Editing an antibody Fv against a maltose acetyltransferase domain-containing protein

The target was a maltose acetyltransferase domain-containing protein from Eubacteriales: MNTLDIMKHPAAYVSGYENTPTEEQNRAKQLCWEYNRTAPNEQEKRRSILQTLLGTCSPMTGIEPDFHCDYGFNIHTHGLAVINYNCVILDTSPVNIDVSR

The starting Fv, with each chain numbered sequentially, was: VH: EVQLQESGPSLVKPSQTLSLTCSVTGDSIKYGRWSWIRKFPGNKLEYMGYIEFTGYTYYHPSLKSRISITRDTSKNQHYLQLSSVTTEDTATYYCANLKRFYWGEGTLVTVSA VL: DIVLTQSPATLSVTPGDSVSLSCRASQSVFDDLHWYQQKSHESPRLLIKYATTLHSGIPSRFSGSGSGTDFTLSINSVETEDFGMYFCQQTYSLLFTFGGGTKLEIK

Modelled complex:
């Protein structure tokens, strides 16, 4: 069972908590921590971190720090996507952001 | 300019471990998804898996019991190990970062007695 | 797994013909679908990224269209250097997958 399959199941609080994808959550925390400590002139580093973090990161994606999410790989940006300061996305299921449509 | 180059033995005996190195120049492997793909005879491509900054790895389910992808950031290299190979593992192996559309040159690995 | 089905498996044409290659996804990949050309003994060469965006340095006779589950690579006036294998690839899911390919060959 892959990580996406785990996240498609509703949480069964009695048995589900120990099955939460903790490694994937810690991955997102580490990447967001790195992102939020980048300087405004470090645009290539910011781009590299977002491409790693997000499931889909369109070429026209911009995110202003600070940014937080549960997993990252469930976040998909398409076309021109702008996410403003201090956004939190709880991506326990897929989130598709498309401002061009 | 970013370049990826595979290196390692071109011939491996059945039951042994296939080990390959990807050397990356022009970019740091600290960030990104650094991955391995293989192309079988008959032109079928298979995405094998990847490693990221945090050490997070993801592997194709059919390979999970015998694949390991690791990295050495100080050498700017990442590595593939595939254990218990059979002749069905004969393929051209590529290292890649497909979210950034980087491909290595590819190296043919033949598994035969 | 997201299955990408390419058709036709083989396309035989004369240089100067215009052609279209199909890729269908088993579920929506939005625009997270890319097209590659691969010639014998070479690594894949990116042609179209994100369904419709022509990669830098690729001739304008190549174009991509579609979104969701149905995608098309078009080659206007095929040139002799265009013969080879063409693959679609999705980067939407954790497990990236490739189509089975279309062979473009001289008639």
């Amino acid at each position: 069972m892959n990580t996406l399959d785990i996240m498609k199941h509703p949480a069964a609080y009695v048995s589900g908590y120990e099955n939460t994808p903790t490694e994937e959550q810690n991955r997102a925390k580490q990447l967001c921590w790195e992102y939020n400590r980048t300087a405004p002139n470090e645009q290539e580093k910011r781009r590299s971190i977002l491409q790693t973090l997000l499931g889909t990161c369109s070429p026209m994606t911009g995110i202003e720090p600070d940014f937080h999410c549960d997993y990252g790989f469930n976040i998909h940006t398409h076309g021109l996507a702008v996410i403003n300061y201090n956004c939190v996305i709880l991506d326990t299921s897929p989130v598709n952001i498309d401002v061009s449509r | 300019e970013v370049q990826l180059q595979e290196s390692g033995p071109s011939l491996v005996k059945p039951s042994q471990t296939l080990s390959l190195t990807c050397s990356v120049t022009g970019d740091s492997i600290k960030y990104g998804r650094w991955s391995w793909i293989r192309k079988f005879p008959g032109n079928k491509l298979e995405y094998m898996g990847y490693i990221e900054f945090t050490g997070y790895t993801y592997y194709h389910p059919s390979l999970k019991s015998r694949i390991s992808i690791t990295r050495d950031t100080s050498k700017n290299q990442h590595y593939l190990q595939l254990s218990s190979v059979t002749t069905e593992d004969t393929a051209t192996y590529y290292c890649a970062n497909l979210k950034r559309f980087y491909w290595g040159e590819g190296t043919l690995v033949t598994v035969s007695a | 797994d997201i299955v990408l089905t390419q058709s036709p498996a083989t396309l035989s044409v004369t240089p100067g013909d215009s052609v279209s290659l199909s890729c269908r996804a088993s579920q929506s990949v939005f625009d997270d679908l890319h097209w590659y050309q691969q010639k014998s003994h070479e690594s894949p060469r990116l042609l179209i990224k994100y369904a419709t965006t022509l990669h830098s340095g690729i001739p304008s006779r190549f174009s991509g269209s579609g979104s969701g589950t149905d995608f098309t690579l078009s080659i206007n006036s095929v040139e002799t250097e265009d013969f080879g294998m063409y693959f679609c690839q999705q980067t939407y899911s954790l497990l990236f997958t490739f189509g089975g390919g279309t062979k473009l060959e001289i008639k």

Nothing was measured: every structure and every effect on binding was a model's prediction.

The first step made the heavy-chain edit H:Tyr31→Phe in CDR-H1, and the variant was predicted to bind about as tightly as the start. Without the hydroxyl, the ring lost a hydrogen bond to target Glu34 and contact with Ser48 (target residues carry no prefix), but still lay against Lys45 and Ile49. The hydroxyl apparently contributed little. The start remained the working design.

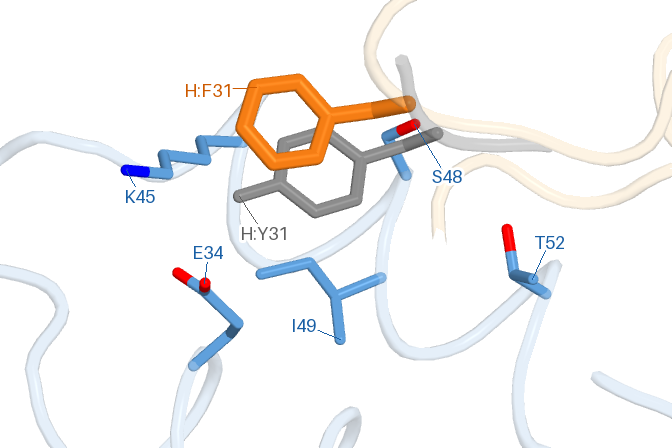
H:Tyr31→Phe is shown with the old side chain in gray, the new in orange, and target residues including Glu34, Lys45 and Ile49 in blue. In every panel, a dashed line is a polar contact in that particular model; a bond that most other predictions lack is treated as absent in the text.

H:Tyr31→His was assessed together with H:Arg100→Tyr in CDR-H3, and modelled binding was about as strong as the working design's. The smaller histidine kept only Lys45, and the H:Gly32 backbone lost its hydrogen bond to Thr52. The tyrosine rested against Gln51, which arginine had only grazed, so gains may have offset losses. Neither edit was kept.

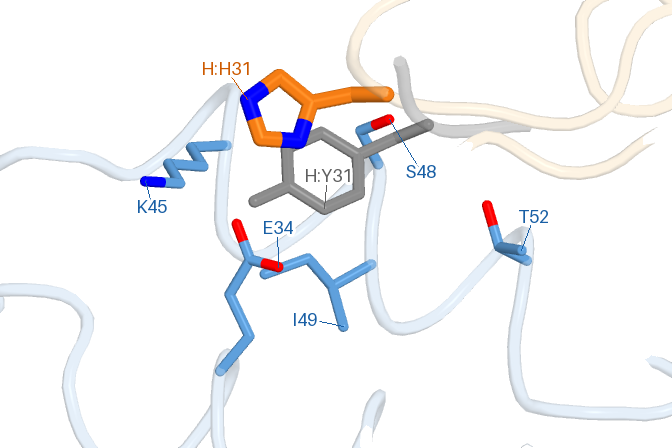
H:Tyr31→His is shown with target Glu34, Lys45 and Ile49.

For the binder carrying H:Tyr56→Phe in CDR-H2 with L:Thr91→Ser and L:Leu94→Lys in CDR-L3, predicted association was favored over the working design's. The phenylalanine gave up contact with Glu23 and a hydrogen bond to Glu24, but sat among Asn19, Glu24, Arg27 and Phe73. The lysine left Leu4, kept Phe73 and formed a salt bridge with Glu24, while L:Ser91 stayed marginal. Giving that carboxylate a charged partner plausibly helped, though no edit was isolated. All three were carried forward.

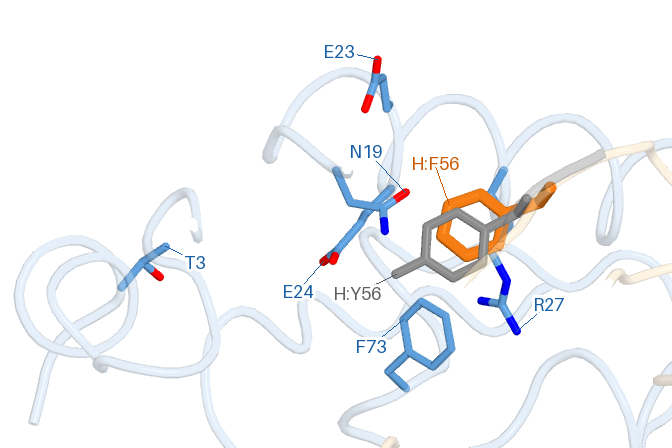
H:Tyr56→Phe is shown with target Asn19, Glu24, Arg27 and Phe73.

With H:Tyr31→Asn and the CDR-L1 edit L:Asp32→Trp, the Fv was expected to bind more loosely. The short asparagine lost the hydrogen bond that tyrosine now made to Lys45. The tryptophan covered Thr56 to Ser58 and hydrogen-bonded to His78, but the bonds from L:Asp32 to Thr56 and L:Asp31 to His78 disappeared. Bulk may have been a poor substitute for those polar contacts, and both edits were dropped.

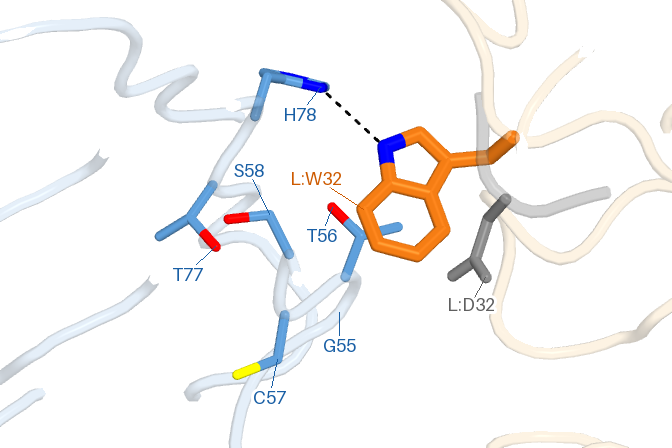
L:Asp32→Trp is shown with target Thr56, Cys57, Ser58 and His78.

The CDR-H2 edits H:Glu52→Gln, H:Phe53→Glu and H:Tyr59→Lys were assessed together, and computed binding was weaker. Neutral glutamine lost the salt bridge to Arg27, while the new glutamate put a negative charge near Glu34 in place of a hydrophobic ring. Either change could have outweighed the lysine's new contact with Glu18. The working design stood.

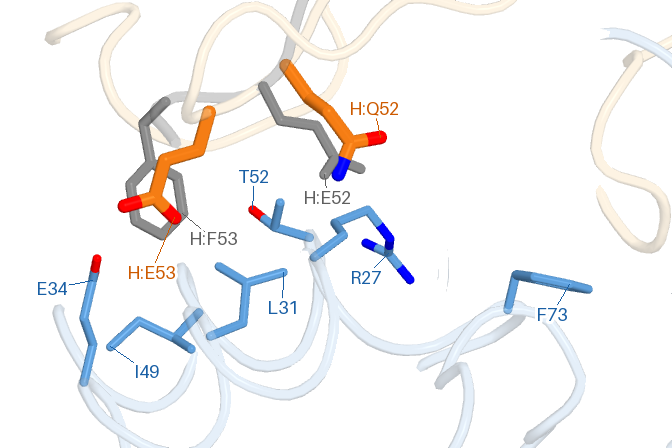
H:Glu52→Gln and H:Phe53→Glu are shown with target Arg27, Leu31 and Glu34.

For the binder carrying H:Tyr31→Glu and the CDR-H2 edit H:Tyr58→Asn, modelled association was more favorable. The glutamate hydrogen-bonded to Ser48 on a target helix, where tyrosine had engaged Lys45. H:Asn58, like its predecessor, only brushed Asn19. These contacts did not clearly explain the gain, but both edits joined the working design.

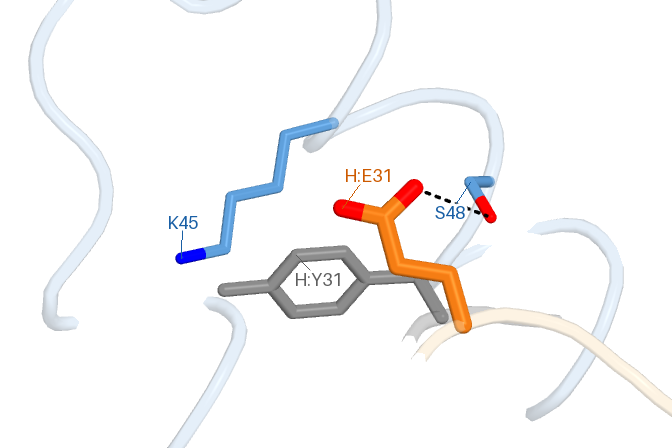
H:Tyr31→Glu is shown with target Lys45 and Ser48.

With H:Glu52→Tyr and H:Phe56→Ala, the Fv was predicted to bind far more loosely. Tyrosine still touched Arg27 but could not pair with its charge, and alanine reached only Asn19, abandoning Glu24, Arg27 and Phe73. The Fv shifted on the target, perhaps because neighboring anchors had gone together. Both edits were discarded.

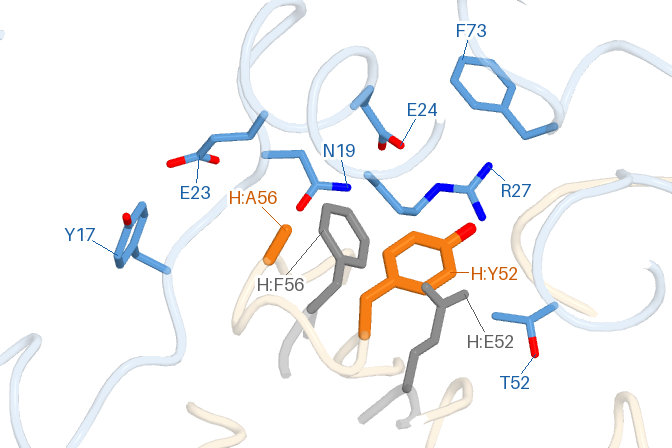
H:Glu52→Tyr and H:Phe56→Ala are shown with target Asn19, Arg27 and Phe73.

H:Glu52→Gln was assessed alongside L:Tyr50→Ile in CDR-L2 and L:Tyr92→Asn in CDR-L3, and expected binding was far weaker. Beforehand, H:Glu52 had paired with Arg27, L:Tyr50 had leaned on Pro59, and L:Tyr92 had touched His76 and hydrogen-bonded to Asn96. The variant could not be placed reliably, so its contacts were unknown, and it was set aside.

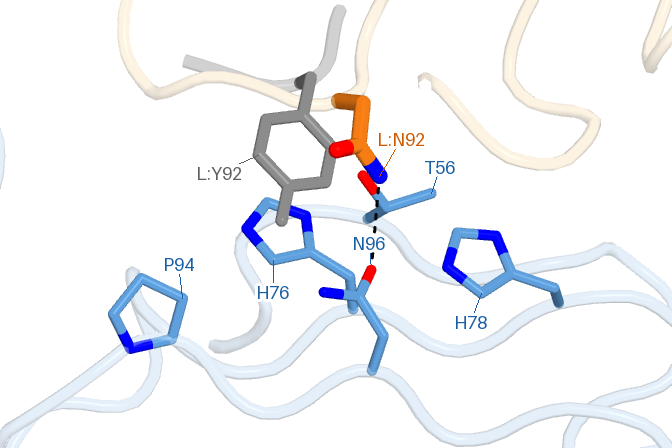
L:Tyr92→Asn is shown with target His76 and Asn96.

For the binder carrying H:Phe56→Leu, the adjacent H:Thr57→Ile and the reversion L:Ser91→Thr, computed association was strongly disfavored. Leucine kept Asn19 and Arg27 but lost Glu24 and Phe73. Isoleucine preserved a backbone hydrogen bond to Asn19, and L:Thr91 remained peripheral. Losing the broad aromatic face was the likeliest cause, although it was not tested alone. None was retained.

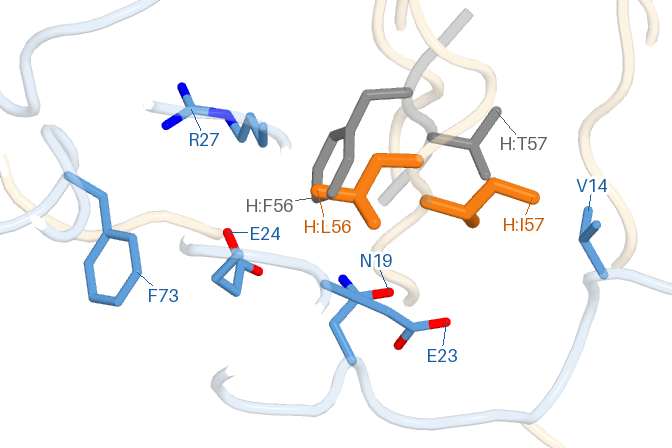
H:Phe56→Leu and H:Thr57→Ile are shown with target Asn19, Glu24 and Phe73.

With H:Phe53→Leu, H:Phe56→Tyr and L:Tyr50→Thr, the Fv was modelled as binding more loosely. Leucine held Leu31 and Thr52 but no longer reached Glu34. Tyrosine gained a hydrogen bond to Asn19 while losing Glu24, and threonine fell short of Pro59. The lost packing probably outweighed the new bond, and the working design was unchanged.

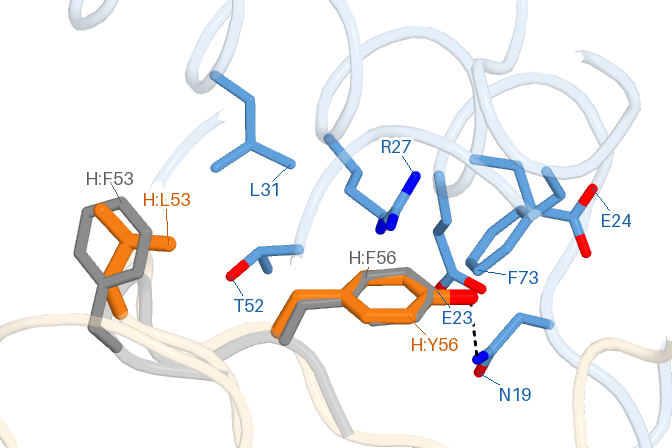
H:Phe56→Tyr and H:Phe53→Leu are shown with target Asn19, Glu24 and Leu31.

When L:Phe30→Tyr in CDR-L1 was assessed with L:Tyr92→His, predicted binding was weaker. L:Tyr30 stayed against His78 and Asn96 and added a hydrogen bond to Asn96. L:His92 kept His76 but lost that position's own bond to Asn96. The two bonds may not have been interchangeable, and neither edit was adopted.

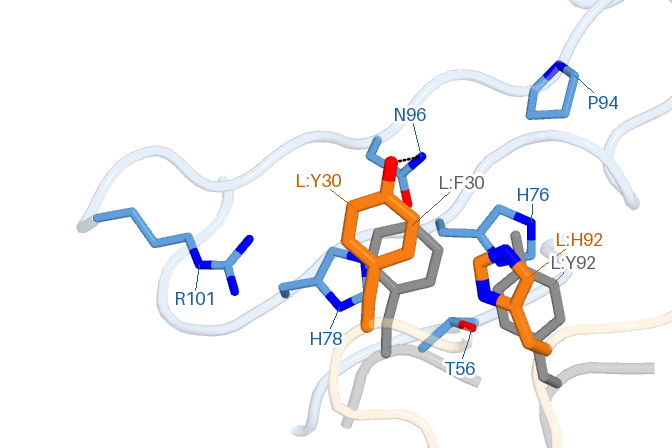
L:Tyr92→His and L:Phe30→Tyr are shown with target His76, His78 and Asn96.

For the binder carrying L:Thr53→Ile in CDR-L2, expected association was on par with the working design's. Threonine had made no lasting contact and isoleucine merely skimmed Pro59, presumably burying too little surface to matter. The edit was left out.

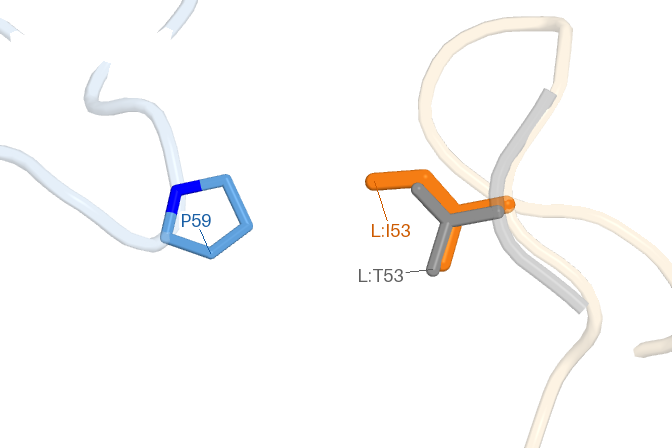
L:Thr53→Ile is shown with target Pro59.

With H:Phe56→Asp and L:Ser91→Met, the Fv was computed to bind far more loosely. Aspartate held none of the ring's contacts, methionine hardly engaged Gly55 and Thr56, and the Fv moved on the target. A short acid probably suited neither hydrophobic Phe73 nor acidic Glu24. The pair was rejected.

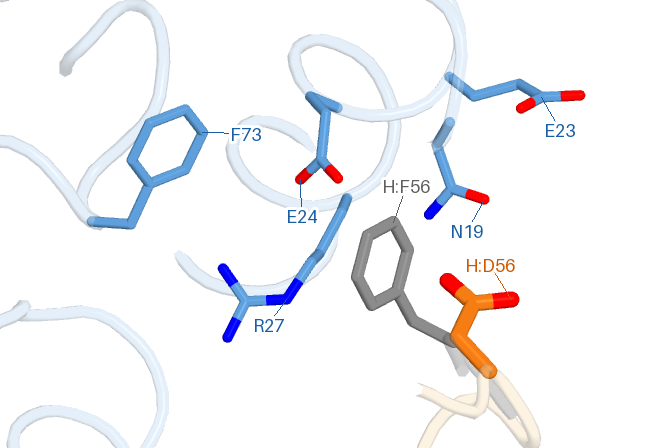
H:Phe56→Asp is shown with target Glu24, Arg27 and Phe73.

H:Glu52→Asp and L:Asp32→Glu were assessed in one step, and modelled binding was far weaker. Both kept their charge but changed length, shortening the partner of Arg27 and extending that of Thr56. Reach may therefore have mattered, although no dependable complex emerged to show how. The working design kept its original acids.

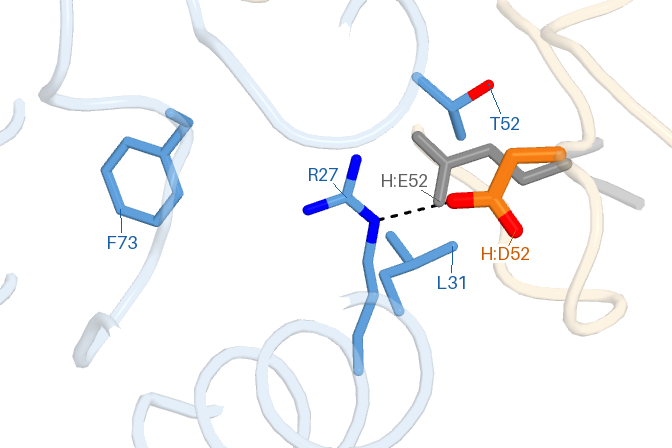
H:Glu52→Asp is shown with target Arg27 and Thr52.

For the binder carrying L:Tyr50→Trp, predicted association was favored over the working design's. Tyrosine had rested on Pro59 alone, whereas the larger indole lay along the target loop from Thr56 through Pro59. The gain belonged to this single edit and probably came from the broader packing. It was carried forward.

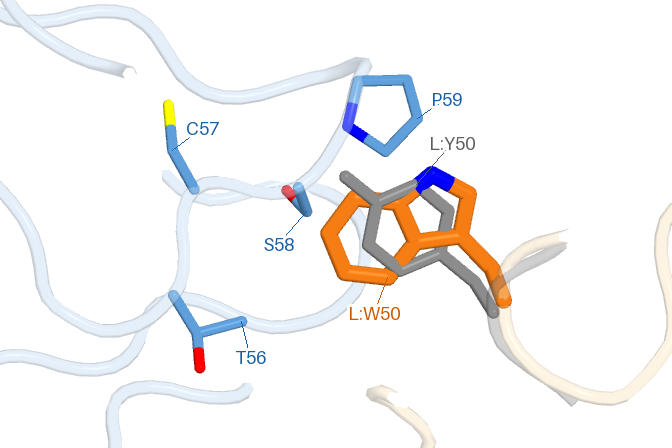
L:Tyr50→Trp is shown with target Thr56, Cys57, Ser58 and Pro59.

With H:Arg100→Gln and the CDR-L2 edit L:His55→Asn, the Fv was expected to bind much like the working design. Glutamine only grazed Gln51, as arginine had, and the light-chain position made no stable contact with either side chain. There was apparently little to gain or lose, and neither edit was kept.

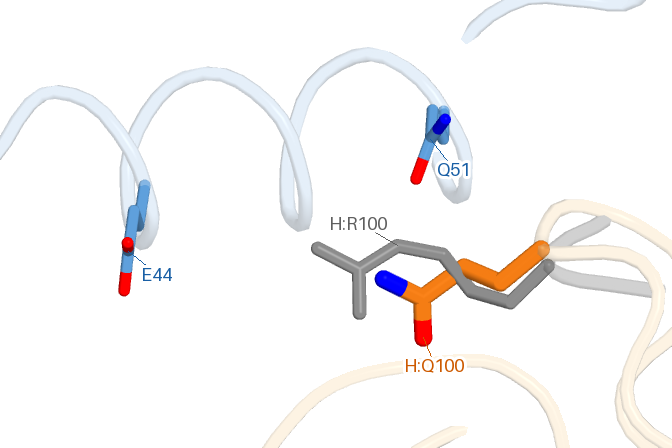
H:Arg100→Gln is shown with target Glu44 and Gln51.

H:Glu52→Leu was assessed alone, and computed binding was far weaker. Leucine still lay against Arg27 and Thr52 but could not form the salt bridge. Nearby, H:Arg33 lost its hydrogen bond to the Thr52 backbone, and H:Thr54 lost Leu31. Packing seemingly could not replace the carboxylate, and the edit was discarded.

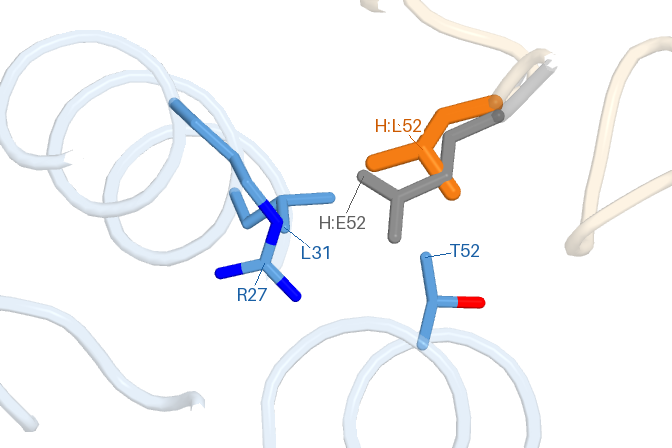
H:Glu52→Leu is shown with target Arg27, Leu31 and Thr52.

The best design overall combined H:Tyr31→Glu, H:Tyr56→Phe, H:Tyr58→Asn, L:Tyr50→Trp, L:Thr91→Ser and L:Leu94→Lys, and was predicted to bind far better than the start: VH: EVQLQESGPSLVKPSQTLSLTCSVTGDSIKEGRWSWIRKFPGNKLEYMGYIEFTGFTNYHPSLKSRISITRDTSKNQHYLQLSSVTTEDTATYYCANLKRFYWGEGTLVTVSA VL: DIVLTQSPATLSVTPGDSVSLSCRASQSVFDDLHWYQQKSHESPRLLIKWATTLHSGIPSRFSGSGSGTDFTLSINSVETEDFGMYFCQQSYSKLFTFGGGTKLEIK

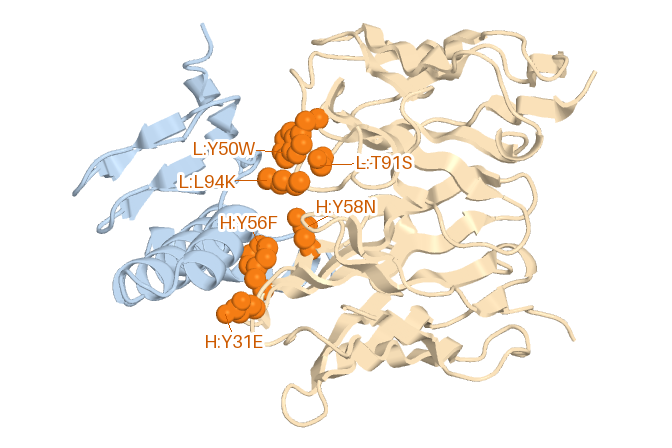
The final complex is shown with the target in pale blue, the binder in pale orange and the changed side chains as orange spheres.

The predictions favored a binder anchored by CDR-H2 around target Arg27, with glutamate at H:52 for the salt bridge and phenylalanine at H:56 reaching Phe73. Beside these sat H:Phe53 against Leu31 and L:Lys94 paired with Glu24, while H:Lys99, never edited, hydrogen-bonded to the target backbone. On the light chain, they favored tryptophan at L:50 along the Thr56 to Pro59 loop, with L:Asp32 and L:Tyr92 preserving their hydrogen bonds. H:31, H:100 and L:53 tolerated some variety. The predictions disfavored designs that neutralized or shortened H:Glu52, put an acid at H:53 near Glu34, or replaced the rings at H:56, L:50 or L:92 with smaller side chains, though most of that evidence came from combined edits.